# Side-chain replacements in a minibinder against a molybdenum cofactor guanylyltransferase

The target is a probable molybdenum cofactor guanylyltransferase from Deinococci.

Target sequence: MGYSGAVLAGGASKRFGEDKALFPYRGKPLLQWVLESLQGAEERFVVANRPYEGFGVPVYPDLLPGADSLSGLHSALSHARHPWVAVAACDLPFLSRDYWDFLYEKALASPYPVVVAYSGEGHLEPLAALYHKNCLPQVEGQIRAGDFLLRRIPETLGATYVPFAEVSARFGERVFLNANRKEELP

Starting binder sequence: MSRREALEKLDFMAEREELMTPAEEAEHQRLTDLFFAGKMTKQDEKALEKLSKKIERLKAEKDAQ

Here is the predicted structure of the unmutated complex.
């Protein structure tokens, strides 16, 4: 029994000028860092509308395009072979295997189809979270209605919400820090 | 049946859809929906145990081949 790991990638960013997933951080593309955090998953793949060769995982496109990250989440849930899916943005290089295993243990103890943490700023981290495939009807319904808010999913279906104090005590204050040129750490 | 046991049975079957008939897939989906809604009755738990035992046996038979 385990979980699938999906990284949402693709698309240019003005901050990086090109494909954020391929931006080097400490000698490795950001995508590689996030994929390495998912080493504990039973399978790993990328959701993107362009190829990513050399990473050793499949790449699946959006199935219902046009809803930004919600389209990516939908594709991740649709393609995953395991009912629990770890879904990661490609710009979170400080995630770890222990982080994902921690969320998975909470999922197994929870009556809810979502496990999501708060950041140090008090926002949810919906692209560093676990989703059960039973979220698919909610996600599809949101796409069709033009409601692209990721936080709607846990708000509607319920979630195990992990306080940042609990996350930071285990994984550090920087666990959700995005690597970028202005705030790059040594 | 504890909630963790129910979830584990539902997820075990979800990973092995090829072992279920279309009617059993529909029953599995119905039970999964009820689980996350917090609305499983004792009768639903009995149905879950029956279905999961069948899929467990089929998995074990497949693994022995």
């Amino acid at each position: 029994m385990g979980y699938s790991g999906a990284v949402l990638a693709g698309g240019a960013s003005k901050r990086f000028g090109e494909d954020k997933a391929l931006f080097p951080y400490r000698g490795k593309p950001l995508l590689q860092w996030v994929l390495e955090s998912l080493q504990g998953a039973e399978e790993r793949f990328v959701v993107a509308n362009r190829p990513y060769e050399g990473f050793g995982v499949p790449v699946y496109p959006d199935l219902l395009p046009g809803a930004d990250s919600l389209s990516g989440l939908h594709s991740a849930l649709s393609h995953a072979r395991h009912p629990w899916v770890a879904v990661a943005a490609c710009d979170l290089p400080f995630l770890s295997r222990d982080y994902w295993d921690f969320l998975y243990e909470k999922a197994l103890a929870s009556p809810y189809p979502v496990v999501v943490a708060y950041s140090g700023e008090g926002h949810l981290e919906p692209l560093a979270a676990l989703y059960h495939k039973n979220c698919l009807p909610q996600v599809e319904g949101q796409i069709r209605a033009g409601d692209f808010l990721l936080r709607r999913i846990p708000e509607t279906l319920g979630a195990t919400y992990v306080p940042f104090a609990e996350v930071s005590a285990r994984f550090g204050e920087r666990v959700f820090l995005n690597a970028n040129r202005k705030e790059e750490l040594p | 049946m504890s909630r963790r046991e129910a979830l584990e049975k539902l997820d075990f079957m979800a990973e092995r859809e090829e072992l279920m008939t279309p009617a059993e897939e529909a029953e599995h989906q119905r039970l999964t929906d009820l689980f996350f809604a917090g609305k499983m009755t004792k009768q639903d738990e009995k149905a879950l145990e029956k279905l999961s035992k069948k899929i467990e046996r089929l998995k074990a038979e497949k693994d022995a081949q």

All structures and binding effects described here are computed, not measured.

## Helix 1 and its neighbours

Step 1, L7Q/E15G/F35Y, sharply decreases predicted affinity, and the model cannot place the variant reliably. In the starting binder, Leu7 packs against target Leu108, Glu15 hydrogen-bonds to target His82 and rests on Pro83, and Phe35 grazes target Ser110. Glutamine makes a hydrophobic contact polar, while glycine removes a side chain and may loosen helix 1. Either could contribute.

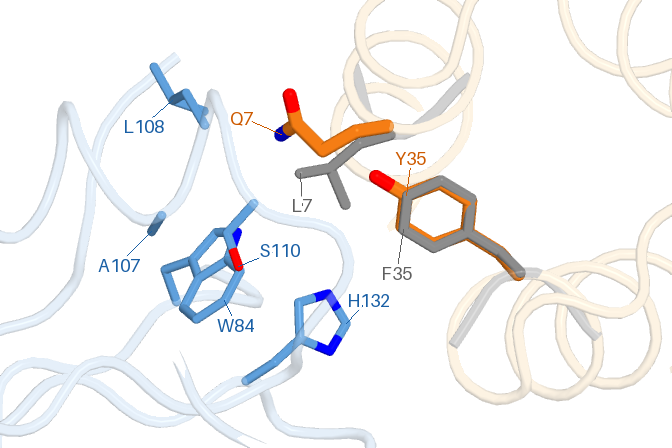
L7Q and F35Y overlaid on the earlier pose near target Trp84, Leu108 and Ser110, with old side chains gray, new ones orange and target residues blue. Dashes in these pictures mark polar contacts in a single prediction; the text counts only contacts that most of the models share.

In step 2, E8Q/D11N makes the design far less likely to bind, by the model, with no dependable pose. Binder Glu8 originally packs on target Met1, while Asp11 lies against target Pro83 and hydrogen-bonds to Trp84 and His132. Both replacements preserve size but remove charge, and asparagine trades an acceptor oxygen for a donor group, which may disrupt those bonds.

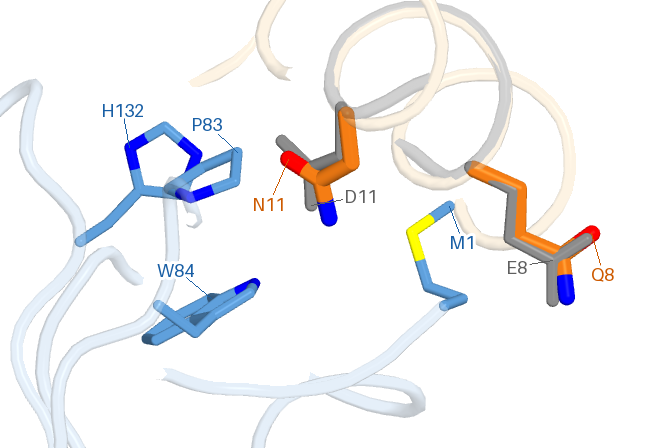
E8Q and D11N overlaid on the earlier pose, with target Met1, Pro83, Trp84 and His132.

Step 3 introduces D11L/A47D, which is predicted to be very harmful. The binding geometry becomes uncertain. Binder Ala47, in helix 3, has no lasting target contact, so suspicion falls on Leu11, whose side chain cannot hydrogen-bond to target Trp84 or His132.

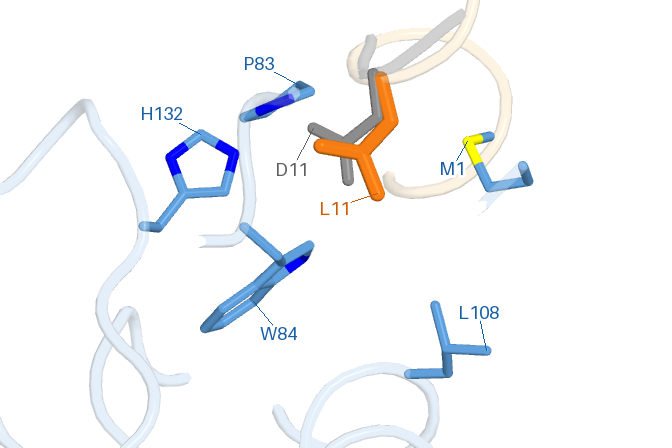
D11L overlaid on the earlier pose, with target Pro83, Trp84 and His132.

With F12T/Q29M in step 4, predicted affinity decreases and no clear pose emerges. Binder Phe12 only brushes target Met1, whereas Gln29 in helix 2 hydrogen-bonds to target Asn134. Methionine is a poor substitute for that amide, and threonine may weaken helix 1. The starting design remains the running best.

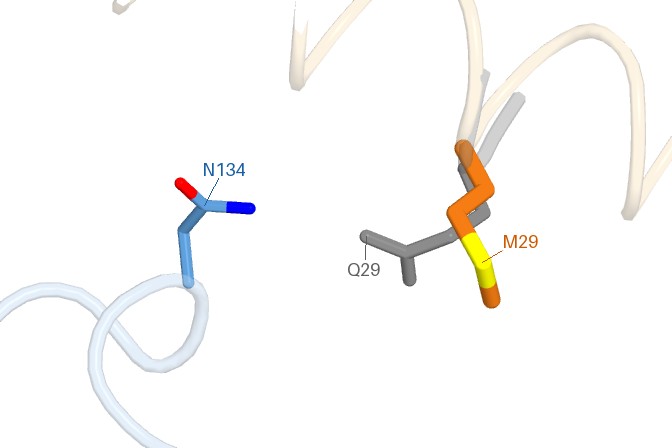
Q29M beside target Asn134.

## The aromatic pair on helix 2

Step 5, P22E/F35Y, is predicted to be helpful, and the variant becomes the running best. Where binder Phe35 scarcely reaches target Ser110, Tyr35 hydrogen-bonds to that residue's backbone and packs on target Pro111. The added hydroxyl plausibly fastens the ring to this loop. Binder position 22 stays off the interface, although an indirect contribution remains possible. The result also suggests that F35Y is not the source of the loss in step 1.

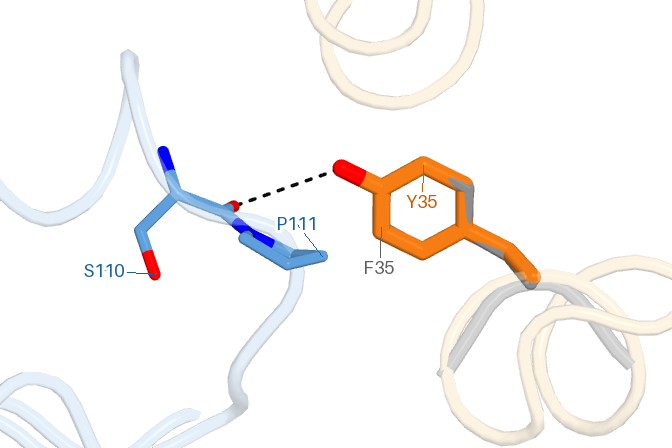
F35Y with target Ser110 and Pro111.

Predicted affinity decreases steeply in step 6, R3Q/F36L, and the placement becomes unreliable. In the running best, Arg3 packs on target Pro111, and Phe36 sits against target Pro111, Tyr112, Pro113, His132 and Asn134. Leucine is hydrophobic too, but probably lacks the broad, flat face needed to cover this patch. Glutamine also shortens the reach of binder position 3.

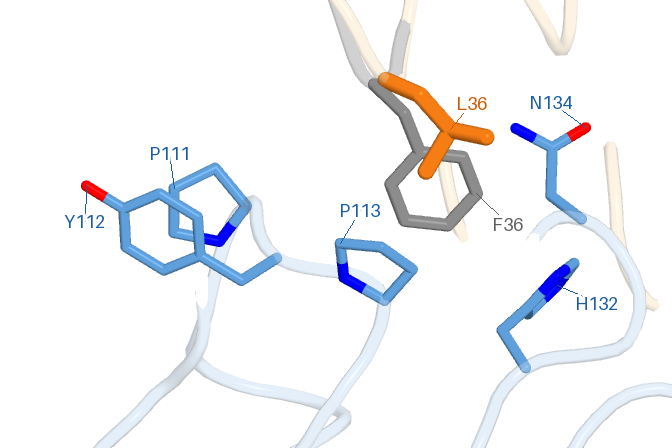
F36L overlaid on the earlier pose, with target Pro111, Tyr112, Pro113, His132 and Asn134.

The step 7 variant, E15R/F36L, is much less likely to bind, by the model, and has no settled pose. Besides removing the same ring, it reverses the charge of binder Glu15, which hydrogen-bonds to target His82. The recurrence of F36L points toward the ring, but its partner replacement alters a contact in both steps.

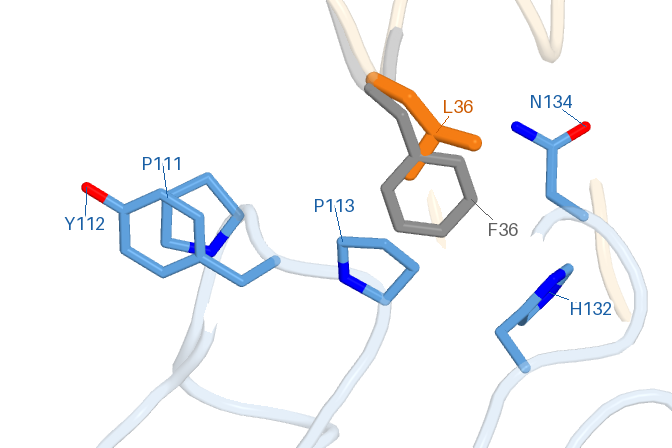
F36L overlaid on the earlier pose, beside target Pro111, Tyr112, Pro113 and His132.

## Helix 1 and the periphery

In step 8, E8N/D11I is predicted to be strongly harmful, leaving the pose undetermined. Binder Glu8 by now makes only marginal contact with target Met1. The likelier cause is isoleucine at position 11, which cannot keep the aspartate's hydrogen bonds to target Trp84 and His132.

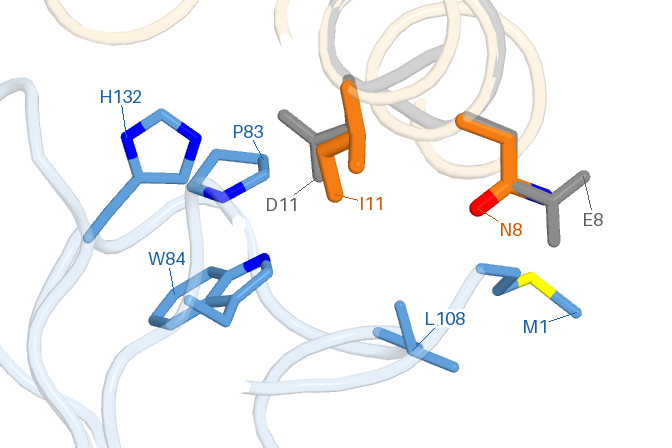
E8N and D11I overlaid on the earlier pose, with target Met1, Pro83, Trp84 and His132.

Step 9, E17K/E25A/L34A, increases predicted affinity, and all three replacements enter the running best. None of these binder positions, one in a loop and two in helix 2, holds a steady target contact before or after. Elsewhere, binder Asp33 gains a hydrogen bond to target Asn134. A small shift of helix 2 could account for this, but no single replacement can be credited.

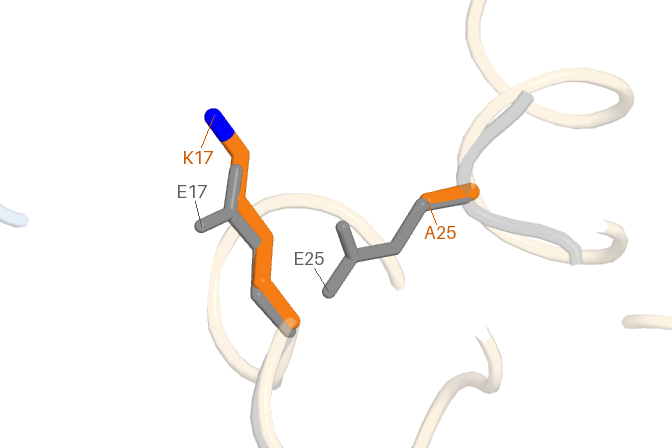
E17K and E25A, with no target residue near enough to be drawn.

E8M/H28Q, in step 10, makes the design more likely to bind, by the model, and both replacements are carried forward. Binder Met8 only skims target Met1, against which Glu8 packs in the step 9 design, and position 28 stays clear of the target. Binder Tyr35 gains packing on target Ser110, while binder Leu7, Ala14 and Phe36 lose packing on target Leu108, Pro83 and Trp84, respectively. These contacts do not explain the gain.

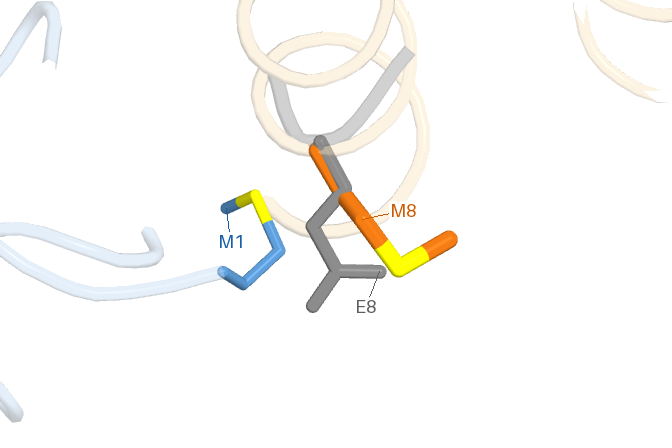
E8M beside target Met1.

## Contacts across helices 1 and 2

Step 11, L7T/F36Y, brings a large decrease in predicted affinity and no trustworthy pose. In the running best, Leu7 packs on target Trp84, and threonine offers less hydrophobic surface there. Tyrosine keeps the ring at binder position 36, but its hydroxyl may be hard to accommodate among the target's Pro111, Tyr112, Pro113 and His132.

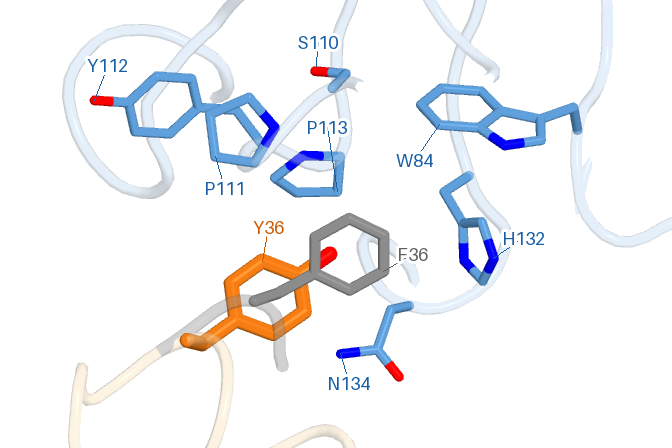
F36Y overlaid on the earlier pose, with target Trp84, Pro111, Tyr112, Pro113 and His132.

The replacements of step 12, D11V/Q29Y, are together predicted to be very harmful, and the model finds no firm placement. Valine removes the binder's hydrogen bonds to target Trp84 and His132, and a bulky tyrosine supplants the amide that pairs with target Asn134. Polar contacts on both helices are thus disturbed at once.

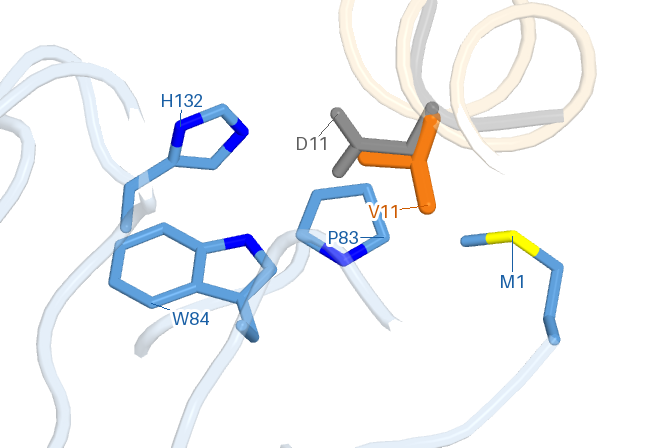
D11V overlaid on the earlier pose, with target Met1, Pro83, Trp84 and His132.

After R4N/L7N/Y35M in step 13, the design is far less likely to bind, by the model, and its pose is uncertain. Binder Arg4 in the running best forms a salt bridge with target Glu105 and packs on Leu108, but asparagine is short and neutral. Asn7 is a polar substitute for the leucine on target Trp84, and Met35 lacks the hydroxyl that reaches the backbone of target Ser110.

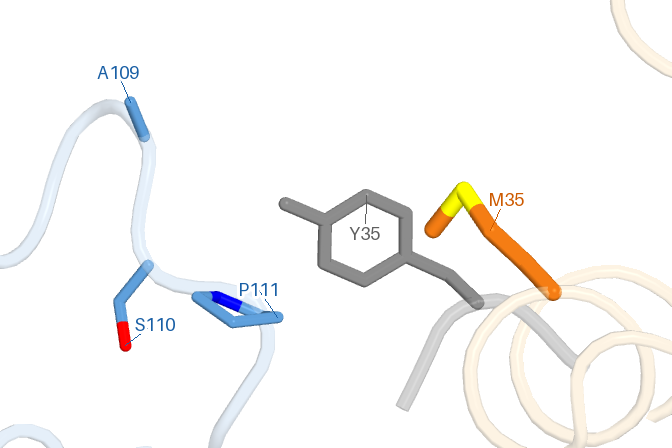
Y35M overlaid on the earlier pose, with target Ala109, Ser110 and Pro111.

Predicted affinity decreases markedly with A14G/Y35F/E49A in step 14. Binder Phe35 still packs on target Pro111 but loses both the hydrogen bond and the packing with Ser110. Binder Gly14 gives up alanine's faint contact with target Pro83 and may destabilize helix 1, while position 49 remains off the interface. Together with step 5, this supports a role for the tyrosine hydroxyl without isolating it.

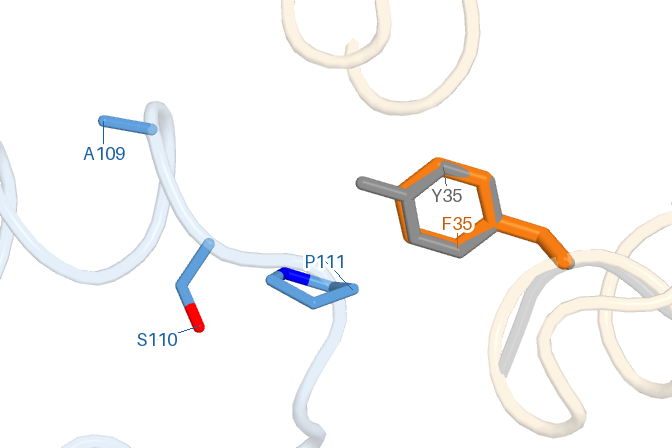
Y35F with target Ala109, Ser110 and Pro111.

Step 15, R4L/F36V, is predicted to be severely harmful, with no reliable complex. Leucine at binder position 4 might still meet target Leu108 but cannot form the salt bridge with Glu105. Valine is probably too small to span the target patch covered by binder Phe36.

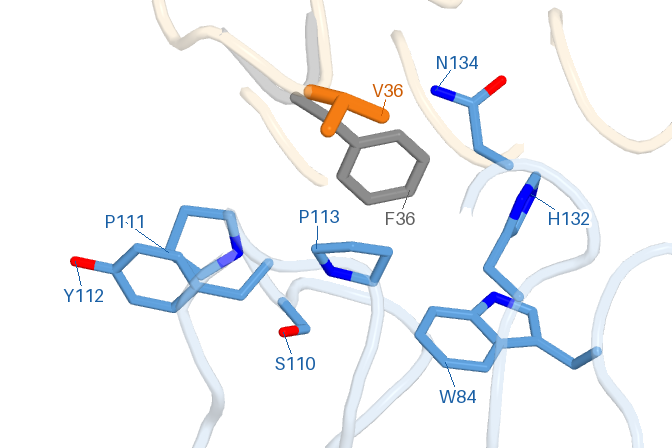
F36V overlaid on the earlier pose, with target Pro111, Tyr112, Pro113, His132 and Asn134.

In step 16, E15P/Y35R/F36Q greatly decreases predicted affinity and leaves the pose unresolved. Proline removes the binder's hydrogen bond to target His82 and may distort helix 1. Arginine and glutamine put flexible, polar side chains in place of the two rings that lie on the target's Ser110–Pro113 loop.

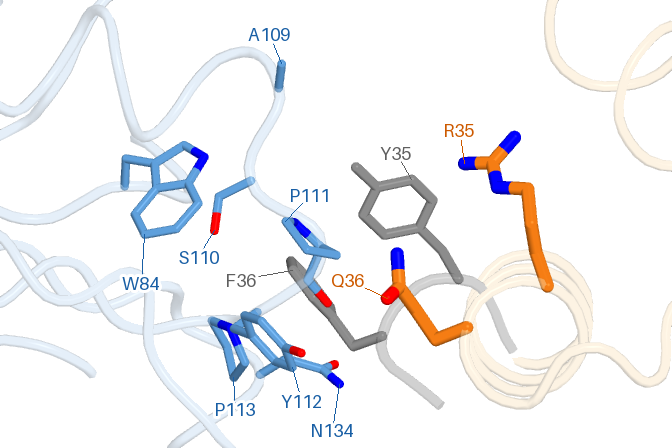
Y35R and F36Q overlaid on the earlier pose, with target Ser110, Pro111, Tyr112 and Pro113.

## The overall interface

The best design is that of step 10, carrying E8M/E17K/P22E/E25A/H28Q/L34A/F35Y. By the model, it is far more likely to bind than the starting design, and its interface is predicted with confidence.

Final binder sequence: MSRREALMKLDFMAERKELMTEAEAAEQQRLTDAYFAGKMTKQDEKALEKLSKKIERLKAEKDAQ

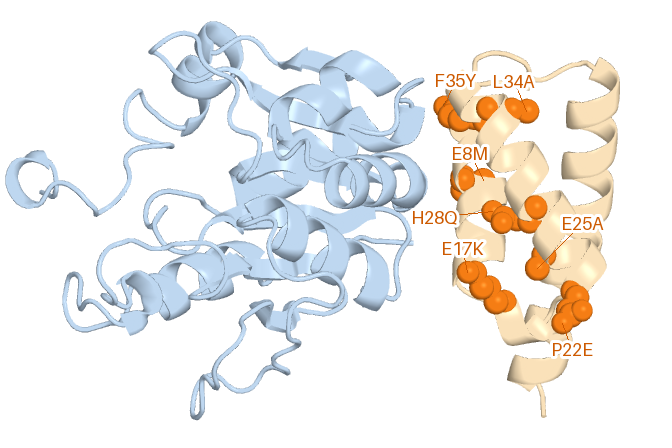
The final complex, with the target pale blue, the binder pale orange and side chains that differ from the start as orange spheres.

On binder helix 2, the predictions favor adjacent aromatic residues: phenylalanine at 36 against the target's proline-rich loop and His132, and tyrosine at 35 to reach the backbone of target Ser110. Binder Gln29 and Asp33 supply hydrogen-bonding partners for target Asn134.

On helix 1, they favor aspartate at 11 for target Trp84 and His132, glutamate at 15 for target His82, and hydrophobic leucine at 7 against target Trp84. Long arginines suit positions 3 and 4, the first lying on target Pro111 and the second pairing with target Glu105.

The predictions argue against neutral or hydrophobic substitutes for binder Asp11, smaller or more polar residues at 7 and 36, loss of the hydroxyl at 35, and glycine or proline in helix 1. Because every step combines replacements, these individual preferences are inferences. The room for variation appears to lie at the edge of the interface and beyond, at binder positions 8, 17, 22, 25, 28 and 34.